# Mutating a nanobody against a DUF3019 protein

The target was the DUF3019 domain-containing protein from *Pseudidiomarina sediminum*.

Target sequence: MVLIVVASCSVYADPTSLQLRPRVCVTNAEAPSCETTIEVKYPQRLEPPFCLIMNHTQAVHCSEEAVPFLQLKVPVMSAKSVLFELQDDHGNVIAASTLQVAQHTPPKRIRRGIGWNIL

Starting nanobody, numbered sequentially along the chain: QVQLVESGGGLVQPGGRLRLSCAASGFKSYAKVVQWYRQSPGTERELVAAINLGNGYTDYGDSVKGRFTISRDNAKTTVYLEMNSLKPEDTATYYCSAPKGSTDYWGRGTQVTVSS

In silico complex, binder last:
């Protein structure tokens, strides 16, 4: 009996991550959307064609030429986390990283109910 | 190099339907994204729908979600926008676009008018 064990390709999805700076954007109730510029780096050679894509459908940059590395400044405005992907011409993911968008909760200052009366 | 030609616009009554086509010559990469935008006089362009030709992911603007459908043909040379339950507010010039470096190719637009 021959048992073929197929290793998952998920291990190869990130041999070198797509680098984001910053990797986290913090929002609050007064500014609920992350509005910032993200430096996106991929320090390895990229063969054409490729695109840098946000959230599956927002093409940021596409190239028909090979590059020794990728470095871009990408303006972002989002209330939700943003997935960045480098994709080839078949939609295969070369590298990916997520900009985390997190809401800062103000420090506790509770006076609800019993808080109206001094504790 | 890449040419985008929109067609299928016209005059239609409220509640009607139309199908727009974006025919593309010269799409060199299936990783490209095709988008539909619209613009009424005196307003800024609004994203309507997008499709990733490489993997088929789609997205929609909030104002058209559930009424419009973006799709592609099997040869990936034509992108469609099916517009159902049309409203007067959908009256606009509709454009398709595709990425070029860090900018976009644009078509000339097709007019959609929803009126009694």
């Amino acid at each position: 009996m021959v048992l073929i064990v197929v290793a998952s390709c998920s291990v190869y999805a990130d041999p070198t991550s797509l680098q984001l700076r910053p990797r986290v954007c913090v929002t609050n109730a007064e500014a609920p959307s992350c509005e910032t510029t993200i430096e996106v780096k991929y320090p390895q050679r990229l063969e054409p064609p490729f695109c840098l894509i946000m959230n599956h459908t927002q093409a940021v940059h596409c190239s028909e030429e090979a590059v020794p590395f990728l470095q871009l400044k990408v303006p972002v405005m989002s209330a939700k986390s943003v997935l960045f992907e480098l994709q080839d011409d078949h939609g295969n993911v070369i590298a990916a990283s997520t900009l985390q968008v997190a809401q800062h909760t103000p420090p506790k200052r509770i006076r609800r109910g019993i808080g109206w009366n001094i504790l | 190099q890449v040419q985008l030609v929109e067609s299928g616009g016209g005059l239609v009554q409220p509640g009607g339907r139309l199908r727009l086509s974006c025919a593309a010559s010269g799409f060199k990469s299936y990783a490209k994204v095709v988008q539909w935008y619209r613009q009424s006089p005196g307003t800024e362009r609004e994203l309507v729908a997008a499709i990733n030709l490489g993997n088929g992911y789609t997205d929609y603007g909030d104002s058209v979600k559930g009424r419009f459908t973006i799709s592609r043909d099997n040869a990936k040379t034509t992108v469609y926008l099916e517009m159902n339950s049309l409203k007067p507010e959908d009256t606009a010039t509709y454009y398709c676009s595709a990425p070029k470096g860090s900018t976009d190719y644009w078509g000339r637009g097709t007019q959609v008018t929803v009126s009694s």

All structures and binding outcomes described here were predicted by computation, and none came from an assay.

## Y30->L

The binder's Y30, in CDR1, had no stable contact with the target. Replacing it with leucine was a predicted step back from the reference, the best design so far, which here was the starting nanobody. L30 only grazed target E64, and the neighboring binder S29 lost its contact with target P49. The tyrosine may have helped position the loop.

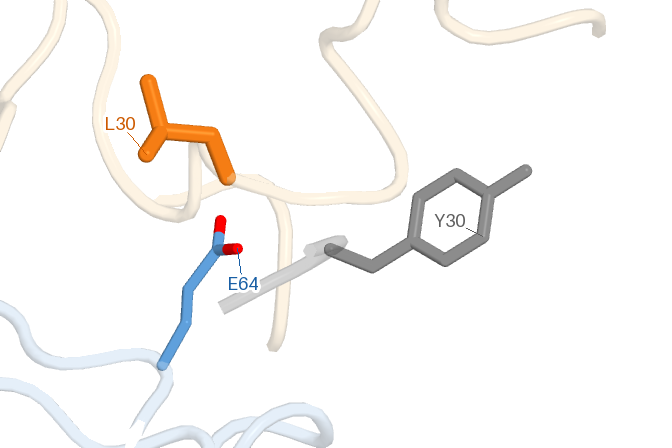
Y30->L near target E64, with the old binder overlaid on the new pose; the old side chain is gray, the new one orange and target residues blue. Only one of the repeated predictions is pictured each time, with dashes for its possible hydrogen bonds; the text goes by what most predictions agree on, which may be fewer bonds.

## S102->Y

In CDR3, S102 hydrogen-bonded to target H61. The mutation to tyrosine weakened predicted binding. The ring brushed target V60, H61 and L72, and although binder Y30 reached target P49, binder P99 and G101 both let go of target C62. G101 had been bonded to that strand backbone to backbone, so the bulkier residue probably disturbed the pairing.

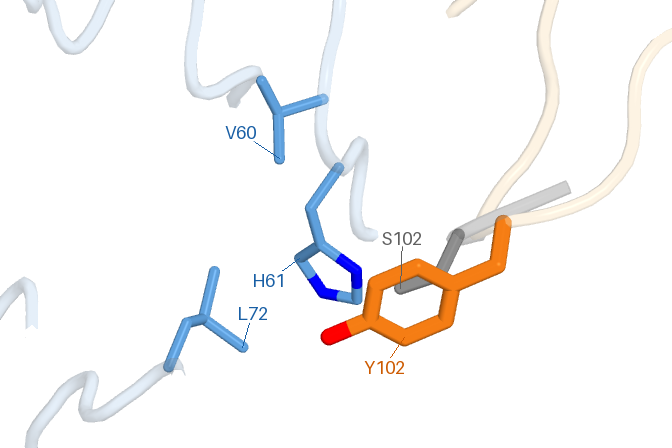
S102->Y with target V60, H61 and L72.

## Y57->G

The ring of Y57, in CDR2, lay against target H56. In the glycine variant, predicted recognition of the target was far poorer. The complex could not be modelled with confidence, leaving no contacts to interpret. Glycine removes the ring and loosens the backbone, and either could have mattered.

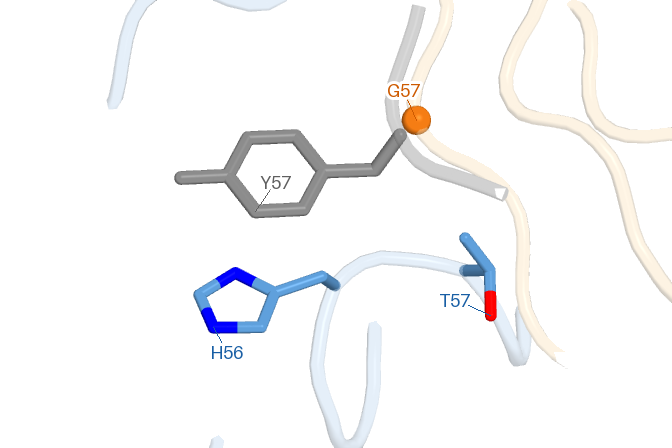
Y57->G with target H56 and T57.

## Y57->W

The next candidate put tryptophan in place of the same tyrosine, the partner of target H56. It was predicted to be about as effective a binder as the reference. W57 kept that contact and extended to target T57. A larger aromatic apparently fitted without adding much, and the tyrosine stayed.

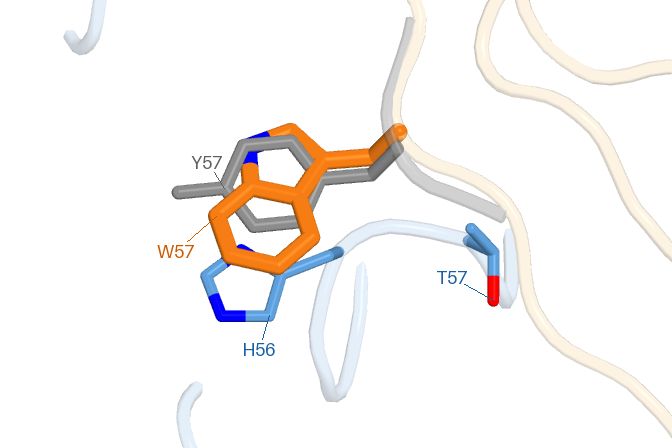
Y57->W with target H56 and T57.

## L53->T

L53 sat in CDR2 with no lasting target contact. Bearing threonine there, the binder was predicted to bind more strongly, and this candidate became the reference.

T53 made no lasting contact either, but the other loops shifted. Binder Y30 hydrogen-bonded to the backbone of target D89, binder K32 hydrogen-bonded to target Q87, and binder K100 formed a salt bridge with target E64, while binder S29 left target P49. The benefit was presumably indirect, with a smaller, more polar residue letting the loops settle differently.

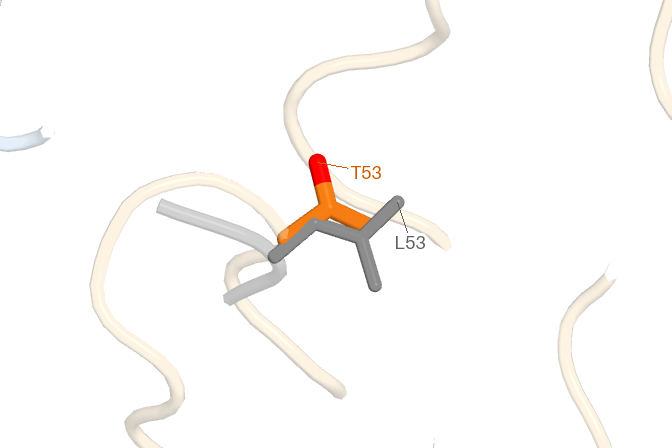
L53->T, with no target residue close enough to be drawn.

## A31->P

A31 in CDR1 also had no persistent partner on the target. Comparing proline with the reference, the predicted advantage lay with the reference. P31 gained no partner, and hydrogen bonds were lost from binder K28 to target E64, binder Y30 to target D89 and binder K32 to target Q87. K32 turned instead to the backbone of target D89. Proline's constrained backbone probably reshaped the loop.

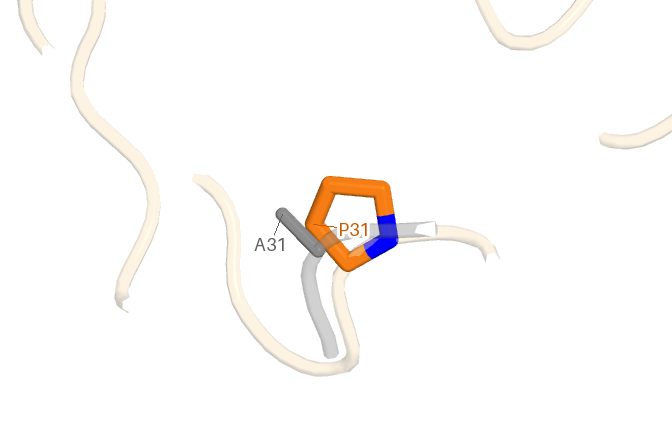
A31->P, with no target residue near enough to show.

## N55->K

N55, in CDR2, lightly touched target Q87 and G91. Lysine here was a large regression in predicted binding. K55 rested against target G91 but found no acidic partner, so the position may have been a poor place for a long, charged side chain.

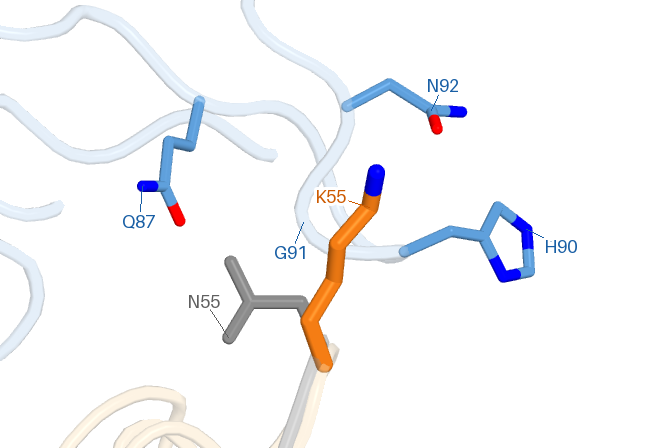
N55->K with target Q87, H90, G91 and N92.

## G54->R

G54 in CDR2 just skimmed the target loop at D89, H90 and G91. Arginine greatly weakened predicted binding. Locally it looked attractive: R54 formed a salt bridge with target D89, hydrogen-bonded to its backbone and leaned on target H90, and binder K32 also paired with D89. However, binder K28 lost its hold on target E64, and binder Y30 lost its bond to target D89. The gains at one loop may have come at the expense of the other.

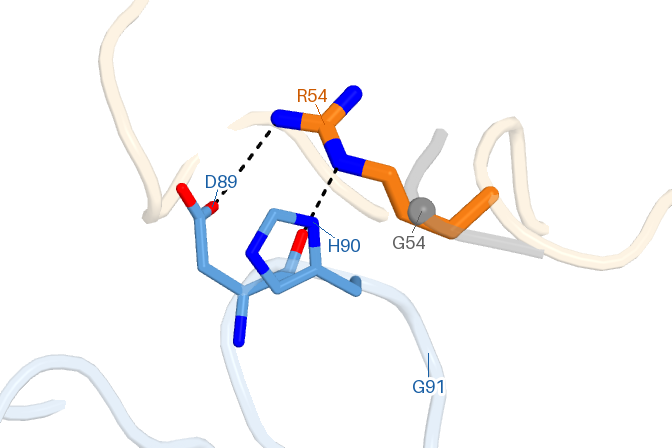
G54->R with target D89, H90 and G91.

## N55->Q

This mutation lengthened N55, which had only glancing contact with target Q87 and G91, to glutamine. Predicted recognition was poorer. Q55 nestled against both residues and hydrogen-bonded to Q87 and the G91 backbone, but binder K32 lost its own bond to target Q87. Since lysine had also fared worse, the shorter asparagine seemed the better fit.

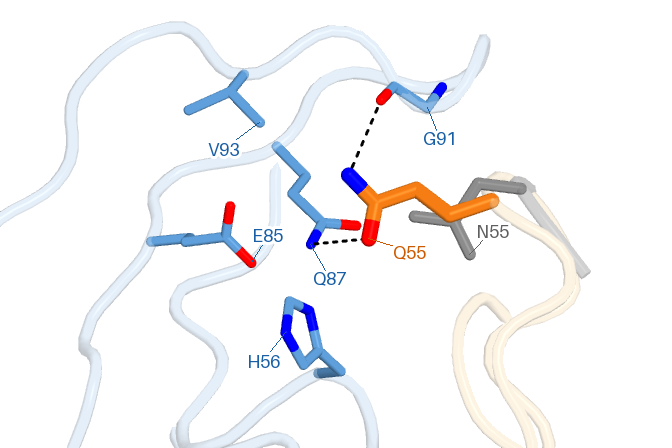
N55->Q with target H56, E85, Q87, G91 and V93.

## G54->R and P99->K

Here arginine again replaced G54, at the fringe of target D89 to G91, while lysine replaced P99, which lay against target A59 from CDR3. The double mutant was predicted to be a stronger binder and became the reference.

R54 again engaged target D89 and H90, and K99 covered target A59 and V60. Binder Y30 and K32 gave up their bonds to target D89 and Q87, respectively, but this time binder K28 held on to target E64. Removing the proline may have let CDR3 accommodate the pose that arginine favored. P99->K was never tried alone, so it was unclear whether the arginine helped or was merely tolerated.

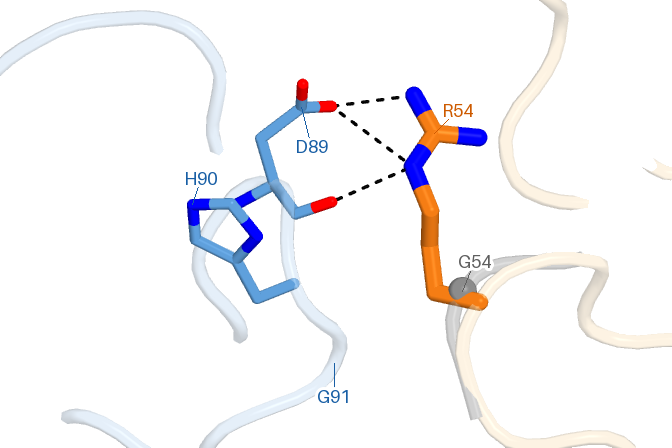
G54->R with target D89, H90 and G91.

## K28->I and Y57->H

K28 in CDR1 lay along target E64, hydrogen-bonded to it and formed a salt bridge with target E65, while binder Y57 rested on target H56. Bearing isoleucine and histidine at these positions, the binder was predicted to bind much less strongly.

H57 still met target H56, but I28 had no stable contact. Binder K100 also lost its salt bridge to target E64, though binder S102 gained a backbone hydrogen bond to target H61. Losing a lysine beside an acidic loop was a plausible cause, but the two mutations were not separated.

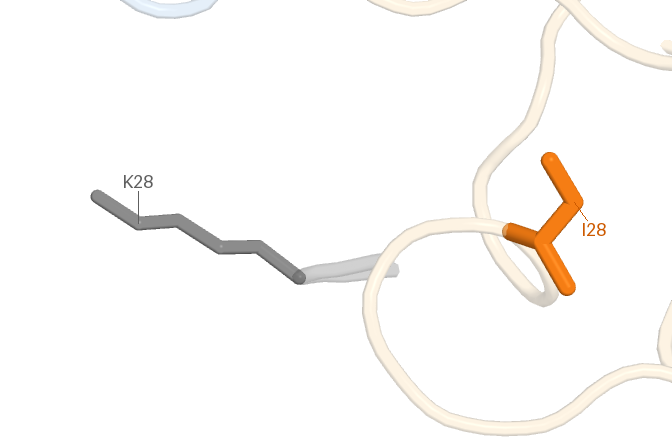
K28->I, with the old binder overlaid on the new pose and no target residue close enough to be drawn.

## A50->Q

A50, at the start of CDR2, made slight contact with target T57. Against glutamine, the reference had a large predicted advantage. Yet Q50 pressed against target T57 and hydrogen-bonded to it, and binder V33 reached it too. The contacts did not explain the loss, though crowding was one possibility.

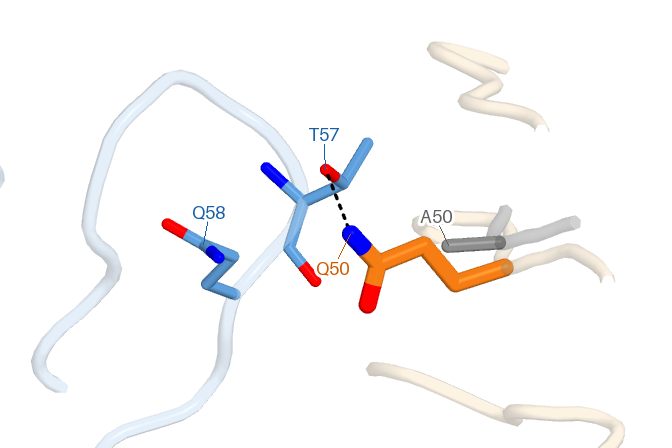
A50->Q with target T57 and Q58.

## K32->A

By now K32 in CDR1 lay against target C51 and hydrogen-bonded to the backbone of target D88. Alanine was a predicted improvement and was carried forward as the reference.

A32 only brushed target C51 and C62. Binder K28 also lost its salt bridge to target E65, and binder R54 its bond to the backbone of target D89. Those changes offered no explanation, but confining a long, charged side chain here may have cost more than its contacts returned.

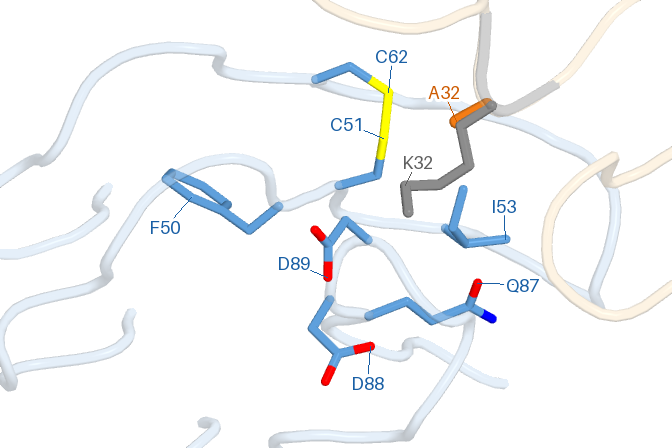
K32->A with target F50, C51, I53, C62, Q87, D88 and D89.

## K99->Y

The binder's K99 stretched across target A59 and V60. Tyrosine sharply weakened predicted binding. Y99 covered the target strand from A59 to C62 and hydrogen-bonded to the V60 backbone, but binder K28 came away from target E64 entirely. The ring may have been accommodated at the cost of that CDR1 anchor.

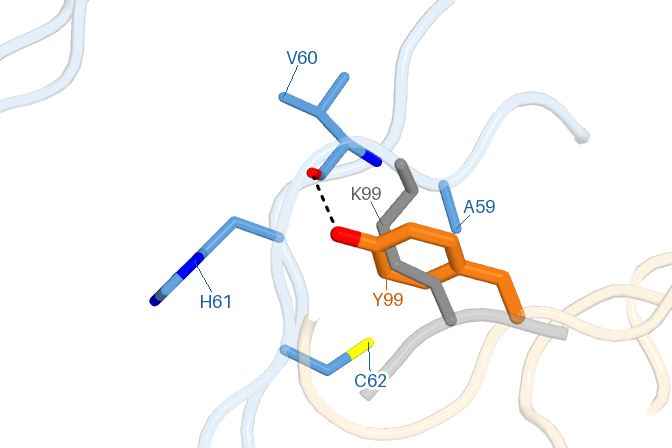
K99->Y with target A59, V60, H61 and C62.

## K100->G and G101->T

In CDR3, K100 formed a salt bridge with target E64, and G101 paired with the backbone of target C62. With glycine and threonine in their places, predicted recognition was far poorer. G100 had no stable contact, T101 merely skimmed target C62, S63 and E64, and binder K28 lost target E64 as well. The charge pair and the backbone pairing disappeared together, so neither mutation could be singled out.

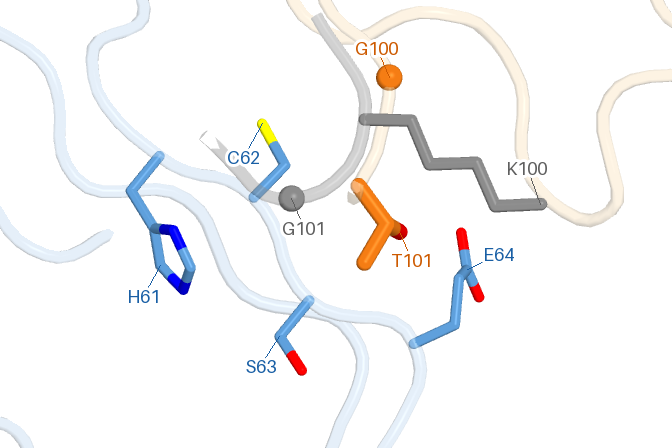
G101->T and K100->G with target H61, C62, S63 and E64.

## R54->Y

In this reference, binder R54 simply lay against target D89. The tyrosine variant was predicted to be a weaker binder, although Y54 contacted both D88 and D89 of the target. A positive charge probably suited this acidic loop better than a ring did, even without a persistent salt bridge.

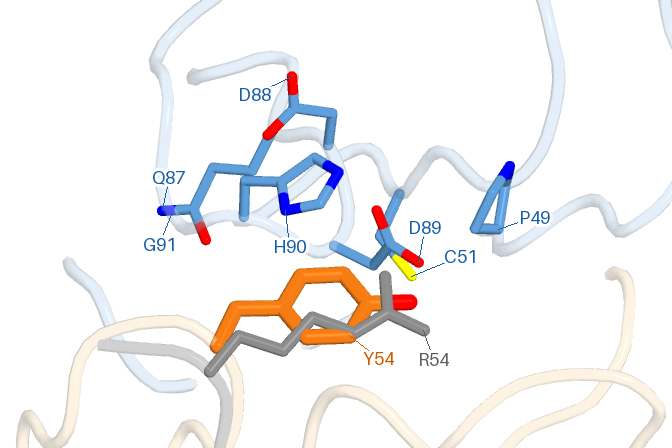
R54->Y with target P49, C51, Q87, D88, D89, H90 and G91.

## Y57->F

This candidate removed just the hydroxyl from Y57, whose ring still sat against target H56. Bearing phenylalanine, the binder had essentially unchanged predicted strength, and the tyrosine was kept. F57 preserved the contact, and binder D59 came to rest against target T57. Together with the glycine and tryptophan results, this suggested that the ring mattered and the hydroxyl did not.

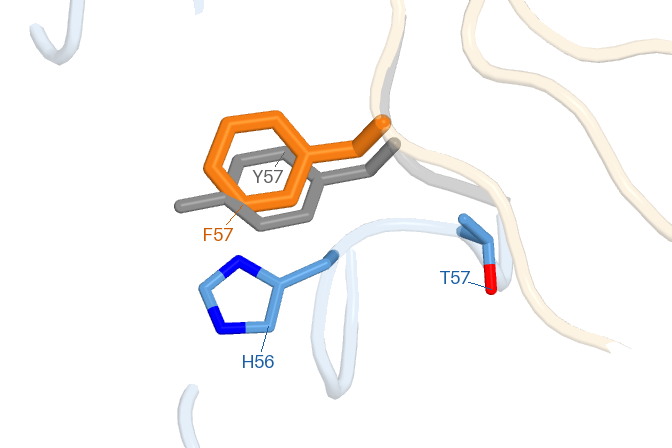
Y57->F with target H56 and T57.

## V33->N and G101->S

V33 in CDR1 contacted target A59, and G101 in CDR3 bonded backbone to backbone with target C62. Against asparagine and serine at these positions, the reference held a large predicted advantage. Both contacts survived, and N33 added a hydrogen bond to the backbone of target T57, so the contacts left the result unexplained. Either a polar group against alanine or the loss of glycine's backbone freedom could have been responsible.

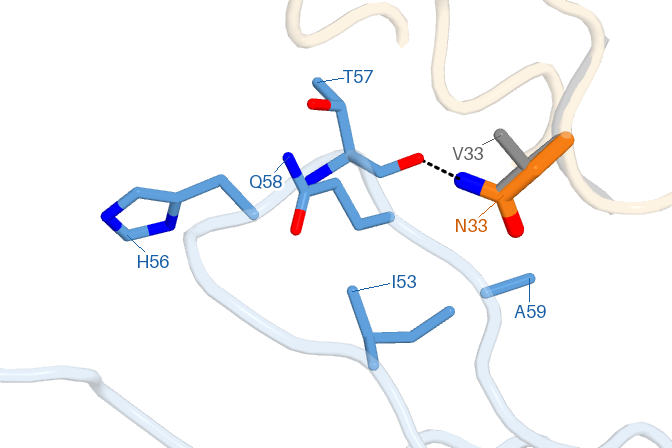
V33->N with target I53, H56, T57, Q58 and A59.

## S102->G

Binder S102 still hydrogen-bonded to target H61. Glycine was a large predicted regression from the reference. G102 only grazed target C62, the bond to H61 was gone, and binder K28 disengaged from target E64. As tyrosine had also lost that bond and fared worse, a small polar side chain seemed to help seat CDR3.

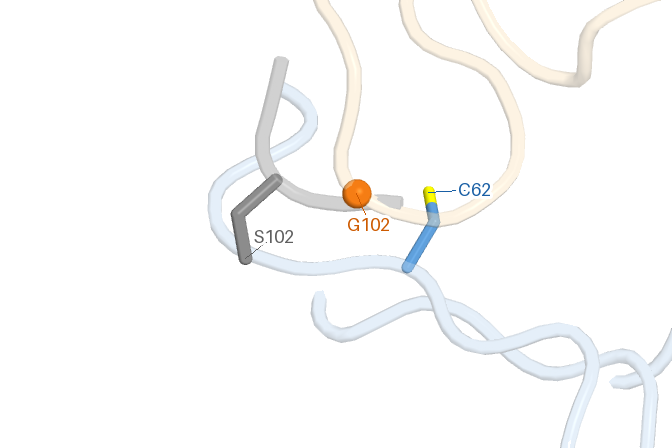
S102->G near target C62, with the old binder overlaid on the new pose.

## The final design

The best design overall carried K32->A, L53->T, G54->R and P99->K. It was predicted to bind far better than the starting nanobody, with a confidently modelled interface.

Final sequence: QVQLVESGGGLVQPGGRLRLSCAASGFKSYAAVVQWYRQSPGTERELVAAINTRNGYTDYGDSVKGRFTISRDNAKTTVYLEMNSLKPEDTATYYCSAKKGSTDYWGRGTQVTVSS

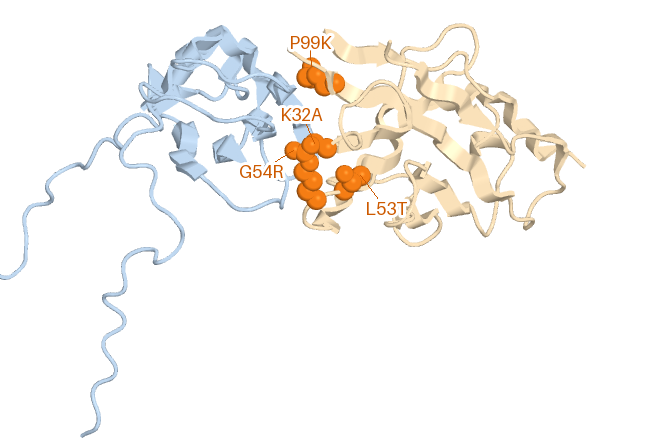
The whole final complex, with the target pale blue, the binder pale orange and the side chains that differ from the start as orange spheres.

## What this target wants from a binder

The predictions favored a binder that followed the target strand from T57 to C62 and held the loops around it. Along the strand, binder V33 and K99 covered target A59, with K99 extending to V60, while binder G101 paired with the backbone of target C62 and the small, polar S102 bonded to target H61. Binder Q35 bonded to the backbone of target T57, and binder N52 to target Q87 and the H56 backbone, though neither was mutated.

At target H56, the predictions favored an aromatic at binder position 57, with tyrosine, phenylalanine and tryptophan about equal. At target E64 they favored keeping binder lysines K28 and K100, since many of the weaker candidates lost K28's hold there. Beside target D89, arginine at binder position 54 was preferred to tyrosine, but it improved on glycine only when P99->K came with it.

Elsewhere on the binder, the predictions favored compact residues: alanine at 32 and 50, threonine at 53 and asparagine at 55. They disfavored leucine at 30, proline at 31, tyrosine at 99 or 102, and glycine at 57 or 102. Extra contacts from a larger side chain often accompanied weaker predicted binding, particularly when an existing anchor slipped.